A binder for the FAD-binding FR-type domain of Xenopus tropicalis cytochrome b5 reductase 4 faces a chemically mixed site, where nonpolar side chains lie among lysines, polar residues and exposed backbone. It has to cover the greasy patches while giving partners to the polar groups it takes away from water. Every structure and every effect on binding described here is a computational prediction rather than a measurement.

Target sequence: LYYRKCRLASKTDINYNTKLFCVQLPQGCHLQVPVGHHIYLKMNISGVDIVKPYTPVASCLLPDAQYSTFCNKQCLYLMIKIYPNGSITPHLENLTVGDYISISNPQGTFSSF

Starting minibinder, 77 residues: GLREEIELSAYRLLAPVVQIHNPVKAEIKKNSGDKNSPIYKKLMRRDRKLNKISDKIIDFLADNFLPAGDYQDQKQQ

The binder's first helix rests Y11 and L14 against target L61 and M79. Its second helix pairs D55 and D59 with target K81. A loop then leads to a third helix, where D70 hydrogen-bonds to target S87, I88 and T89.

## Variant 1: D55Y

For D55Y, predicted affinity declines sharply. The aspartate in helix 2 forms a salt bridge with target K81, whereas tyrosine is uncharged and much larger. No reliable bound structure emerges, so lost charge and crowding both remain possible causes. D55 stays.

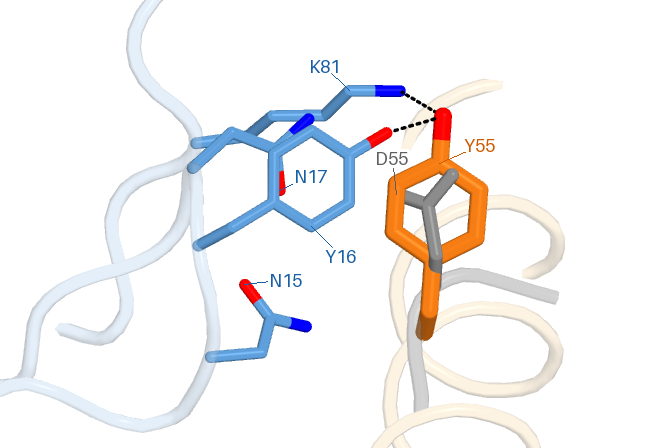
D55Y near target N15, Y16, N17 and K81, with the old side chain gray, the new one orange and target residues blue. Here and below, any dashes link polar atoms that lie close in one sampled model; only those that persist from model to model count as bonds in the text.

## Variant 2: R3K

The R3K variant is predicted to engage the target about as strongly as the starting design. This helix 1 position keeps its positive charge, and neither residue makes lasting contact with the target. The change is not kept.

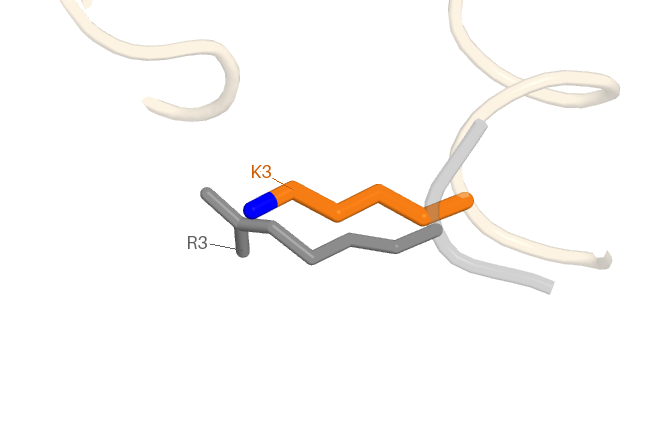
R3K, with no target residue near enough to be drawn.

## Variant 3: N51Q/G69E

Against the starting design, N51Q/G69E is computed to be weaker and is dropped. In helix 2, Q51 keeps the hydrogen bond to the backbone of target Y16 and adds contact with N15. In the loop, E69 lies against target K52 but loses glycine's backbone hydrogen bond to P53. The binder shifts, and its D55 parts from target K81. The loop may need glycine's flexibility, though the two changes are not separated here.

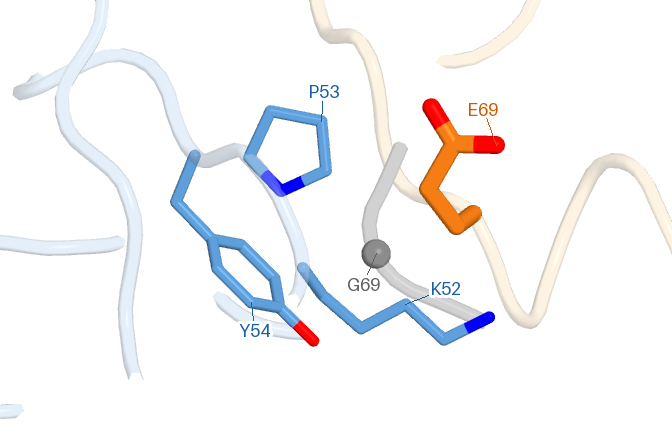
G69E beside target K52, P53 and Y54.

## Variant 4: D70Y

Applied to the starting design, D70Y is predicted to be roughly binding-neutral. Tyrosine gives up the aspartate's salt bridge with target K52 and its hydrogen bonds to S87, I88 and T89. The binder repositions, bringing V18 against target I14 and D55 to target N15 while shedding other helix 1 contacts. These contacts do not readily explain why so much can be lost at so little cost. D70 stays.

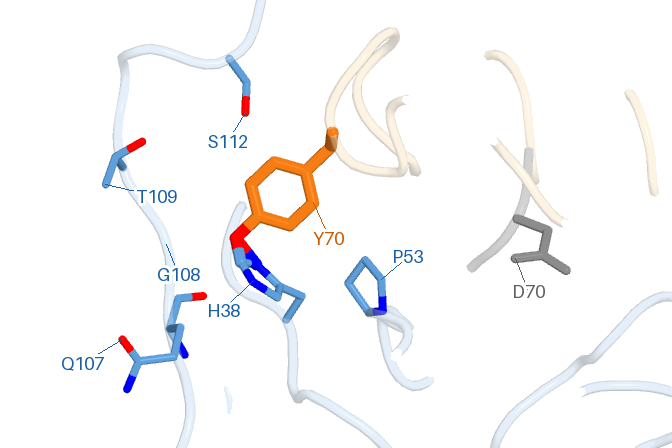
D70Y, with the old binder laid onto the new pose, near target H38, P53, Q107 and T109.

## Variant 5: L14M/I58E

L14M/I58E is one to drop, with much worse predicted binding. Binder L14 originally touches target L61 and M79, and binder I58 covers target T18, M79 and K81. The variant cannot be placed with confidence. Burying a carboxylate at position 58 is a plausible penalty, but the methionine may contribute.

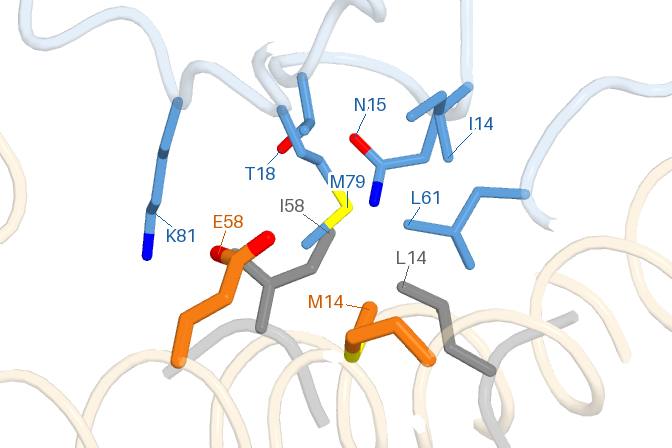
L14M/I58E near target T18, L61, M79 and K81.

## Variant 6: P67L/A68D

For P67L/A68D, modelled affinity improves. The loop proline only grazes the target, whereas L67 nestles against target H38, P53 and Y54 and hydrogen-bonds through its backbone to T55. Unlike proline, leucine has a backbone NH to donate, which may enable this pairing. D68, like the alanine before it, makes only glancing contact. The contacts point to L67, but neither change is tested alone, and both are carried forward.

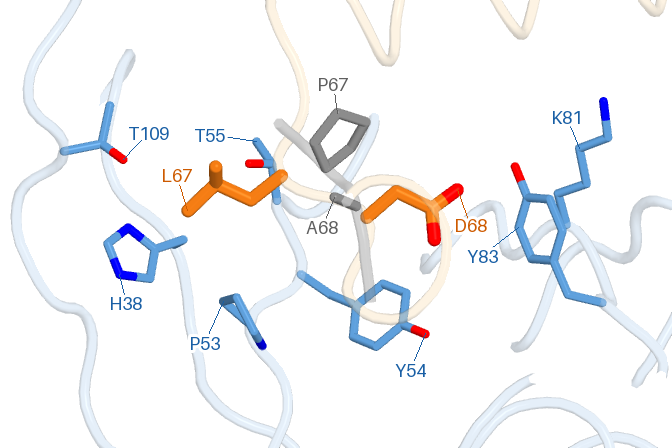
P67L/A68D with target H38, P53, Y54, T55, K81 and Y83.

## Variant 7: G69F/D73S

G69F/D73S is expected to engage the target about as strongly as the best design so far. F69 trades the backbone bond to target P53 for packing against K52, while S73 in helix 3 loses the salt bridge to that lysine. New packing by the first two helices may offset these losses. Neither change is kept.

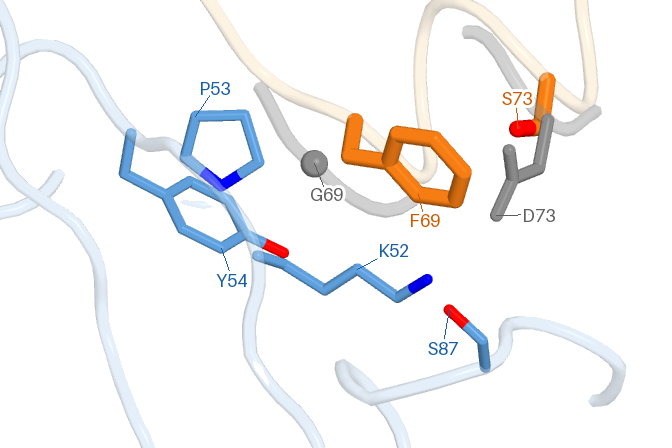
G69F/D73S near target K52, P53, Y54 and S87.

## Variant 8: Y11F/N51S

Compared with the best design so far, Y11F/N51S is predicted to be weaker. F11 still meets target V57 and L61 and adds A58. S51 touches target Y16 but no longer bonds to its backbone, perhaps because serine is too short. That lost bond is a possible cause, and the pair is set aside.

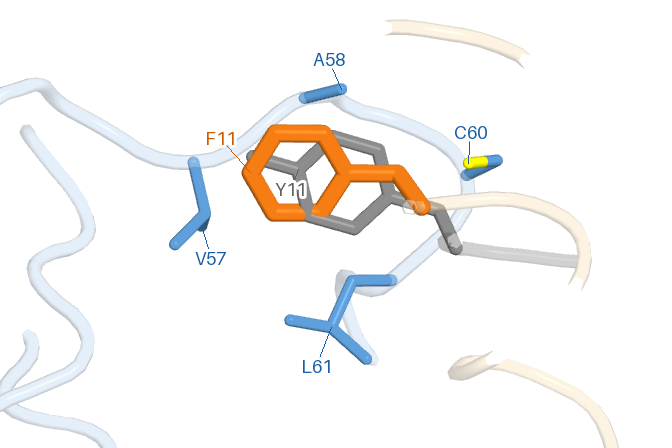
Y11F beside target V57, A58, C60 and L61.

## Variant 9: L61A

Applied to the best design so far, L61A leaves computed binding about level. The binder's L61, in helix 2, only brushes target M79, so trimming it apparently removes little of value. Leucine stays.

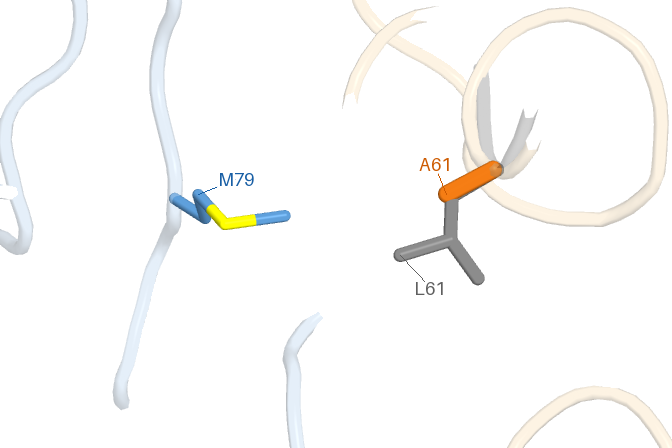
Binder L61A near target M79.

## Variant 10: D55W/D68V

D55W/D68V is discarded, since it is predicted to bind far worse and gives no dependable complex. Tryptophan removes the charge that pairs with target K81, and valine replaces a loop aspartate at the fringe of the interface. Together with D55Y, this suggests that position 55 tolerates large aromatics poorly, although D68V may share the blame.

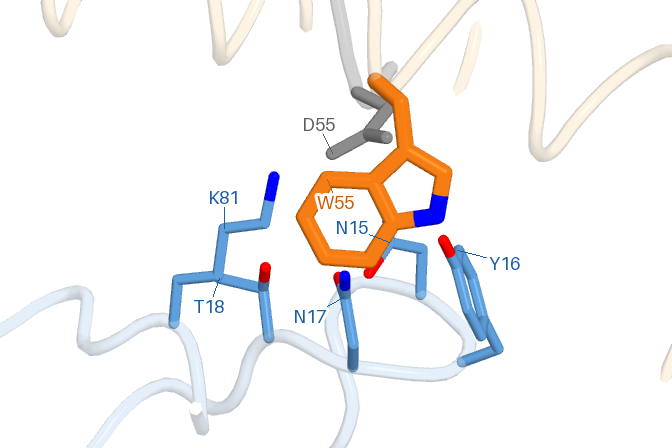
D55W, laid onto the earlier design's pose, near target N15, N17, T18 and K81.

## Variant 11: N51Q/I58V

For N51Q/I58V, predicted affinity improves, and both changes are carried forward. The longer Q51 reaches target N15 while keeping its bond to the Y16 backbone, and the smaller V58 still covers target T18 and M79. Binder S54 and D55 gain contacts with target N15, although D55 loses its salt bridge. Helix 2 may simply seat better with this combination. Since N51Q also appears in variant 3, that earlier loss more likely reflects G69E or the particular pairing.

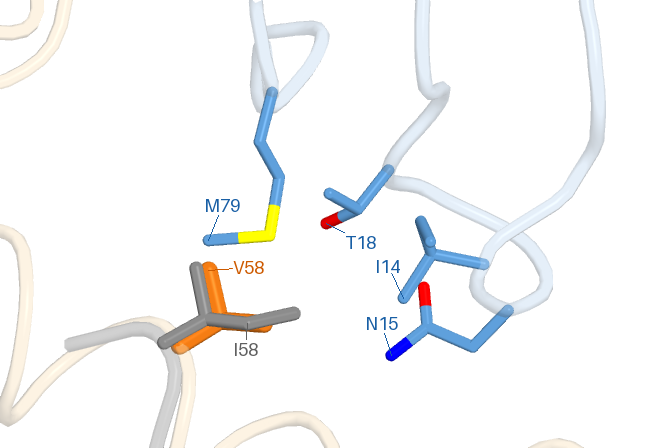
I58V with target I14, N15, T18 and M79.

## Variant 12: Y11F/S32A

Y11F/S32A is modelled to engage the target about as strongly as the best design so far. F11 keeps target V57 and L61 and adds L62 and M79, while loop position 32 has no stable contact either way. The tyrosine hydroxyl seems dispensable, which casts more suspicion on N51S in variant 8. Neither change is kept.

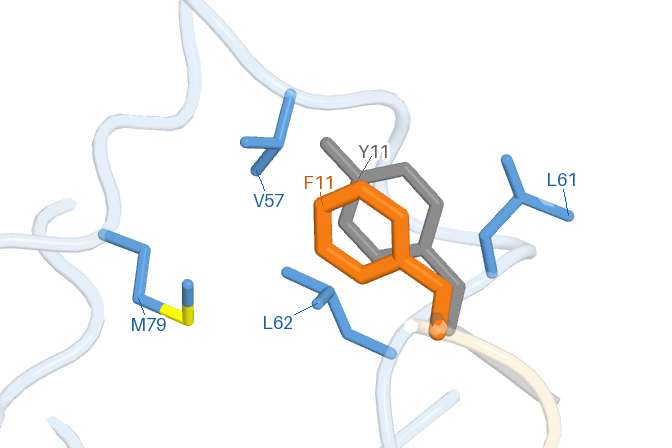
Y11F among target V57, L61, L62 and M79.

## Variant 13: V18I/Q51E

Against the best design so far, V18I/Q51E is predicted to be far weaker and is dropped. I18 in helix 1 adds target P63 to its contact with I14, E51 keeps the glutamine's contacts, and binder D55 regains its salt bridge. The contacts do not explain the loss. One possibility is the cost of stripping water from a charge at position 51.

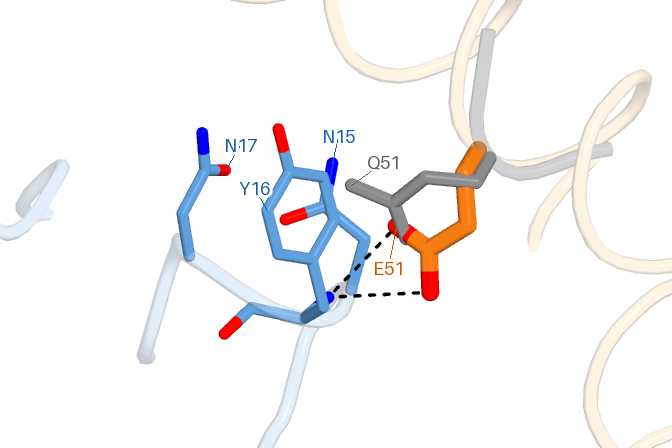
Q51E beside target N15, Y16 and N17.

## Variant 14: A15H/Q51V

Applied to the best design so far, A15H/Q51V strongly disfavors predicted binding. In helix 1, H15 touches target P63 instead of L62. V51 still meets target Y16, but its side chain cannot hydrogen-bond, and binder D55 loses its bonds to target N15 and N17. Disruption of this polar network is a likely cost, though histidine's bulk may matter too. Both changes are dropped.

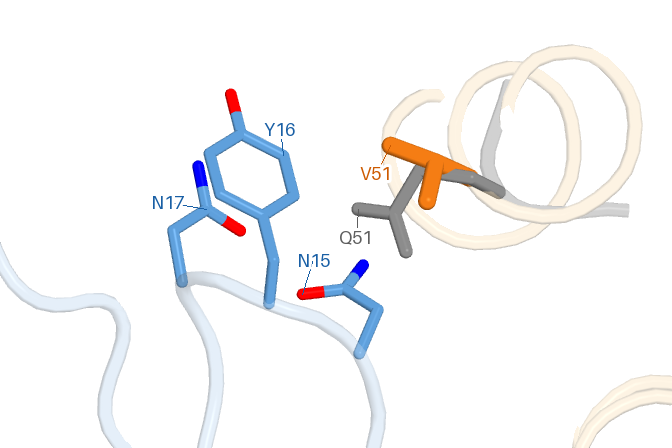
Q51V beside target N15, Y16 and N17.

## Variant 15: L61T/D70H

L61T/D70H is rejected, with far poorer predicted binding and no trustworthy placement. Histidine removes the carboxylate that bonds to the backbone of target S87, I88 and T89, and the branched threonine may destabilize helix 2. Because D70Y and L61A are each tolerated, lost contacts alone seem an insufficient explanation.

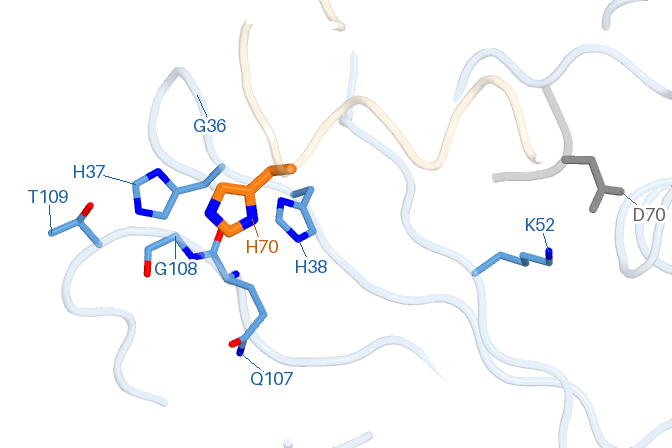
D70H, laid onto the earlier design's pose, near target H37, H38, K52 and Q107.

## Variant 16: L61Y/L67R

For L61Y/L67R, computed affinity declines steeply, and neither change is kept. Y61 finds no steady partner, while R67 preserves leucine's contacts with target H38, P53, Y54 and T55. Elsewhere, binder L14, S54 and V58 lose contact with target I14, N15 and T18, respectively. Looser helix packing or a partly buried arginine could be responsible.

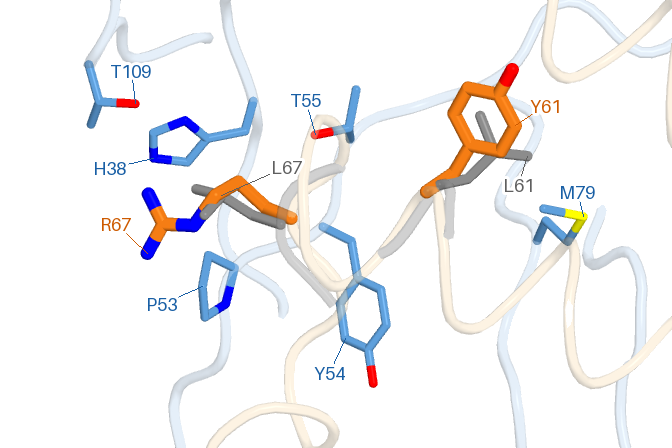
L61Y/L67R near target H38, P53, Y54, T55 and M79.

## Variant 17: N22S

The N22S variant is expected to engage the target about as strongly as the best design so far. Neither side chain at this helix 1 position makes a persistent target contact. N22 stays.

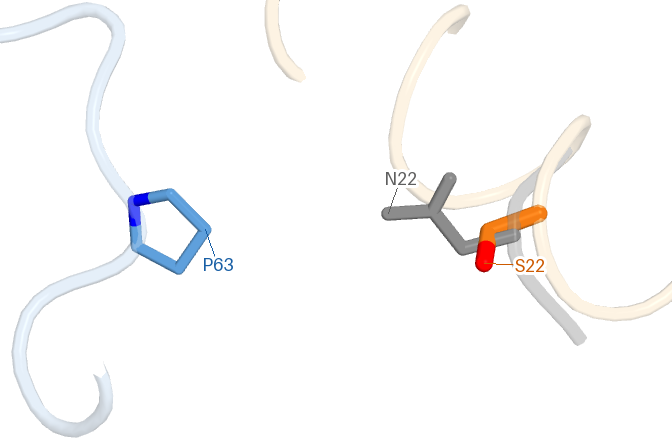
N22S near target P63.

## Variant 18: D70E

Compared with the best design so far, D70E is predicted to be stronger and is carried forward. Glutamate keeps the bonds to the backbone of target S87, I88 and T89, adds one to the S87 side chain, and gains packing against K52 and I88. Binder D68 also bonds to the backbone of target K81. The extra methylene probably lets the carboxylate reach this cluster of hydrogen-bond donors more comfortably.

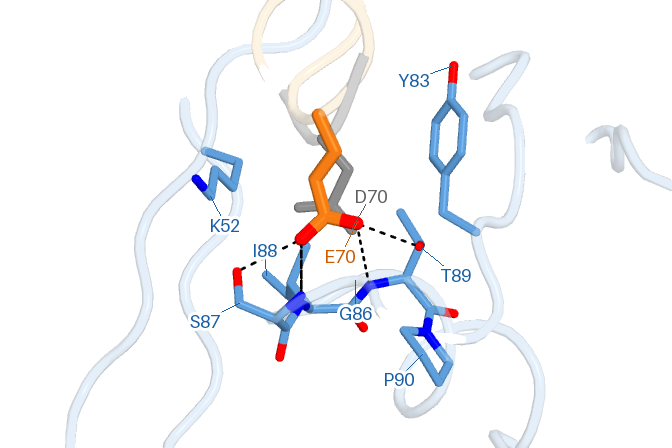
D70E with target K52, Y83, G86, S87, I88 and T89.

## Variant 19: L66Q

Applied to the best design so far, L66Q disfavors predicted binding. The loop leucine covers target T55 and V57, whereas glutamine retains only T55, and binder Q51 loses a hydrogen bond to target N15. A polar amide is probably a poorer match for the target valine. L66 stays.

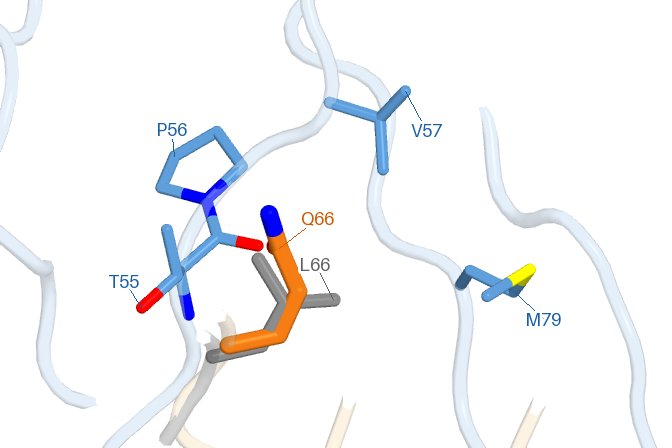
L66Q near target T55, P56, V57 and M79.

## The resulting design

The best design overall is variant 18, which carries N51Q/I58V/P67L/A68D/D70E. It is predicted to bind far better than the start, and its interface is modelled with confidence.

Final sequence: GLREEIELSAYRLLAPVVQIHNPVKAEIKKNSGDKNSPIYKKLMRRDRKLQKISDKIVDFLADNFLLDGEYQDQKQQ

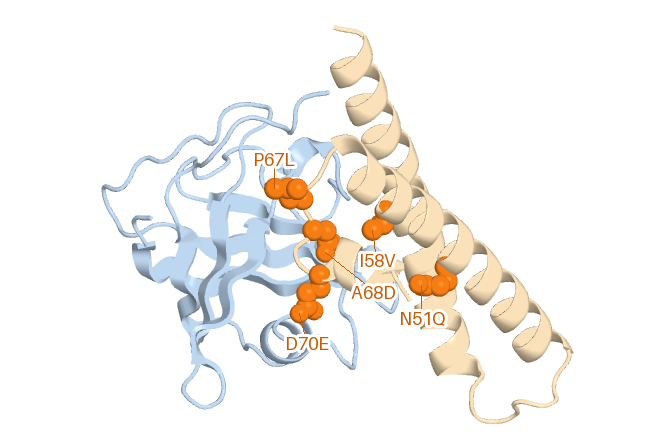
The whole final complex, with the target pale blue, the binder pale orange and side chains that differ from the start as orange spheres.

The predictions favor nonpolar side chains over the target's greasy surface: an aromatic ring at binder position 11 against target V57 and L61, a compact residue such as valine at 58 against target T18 and M79, and leucines at 66 and 67, with the backbone of 67 free to pair with target T55.

For the polar patches, they favor a neutral glutamine at binder position 51 and aspartate at 55 beside target N15, Y16 and N17. Glutamate at 70, facing target S87 to T89, is the only gain traced to a single change. Binder D59 and D73 supply salt bridges to target K81 and K52, while the changes tried at binder positions 3, 22 and 32 appear to matter little.

The predictions argue against a large aromatic at binder position 55 and a polar amide at 66. More tentatively, since the evidence comes from paired changes, they also argue against charge at 51, 58 or 67, glutamate at 69, and side chains at 51 that cannot hydrogen-bond to the target backbone.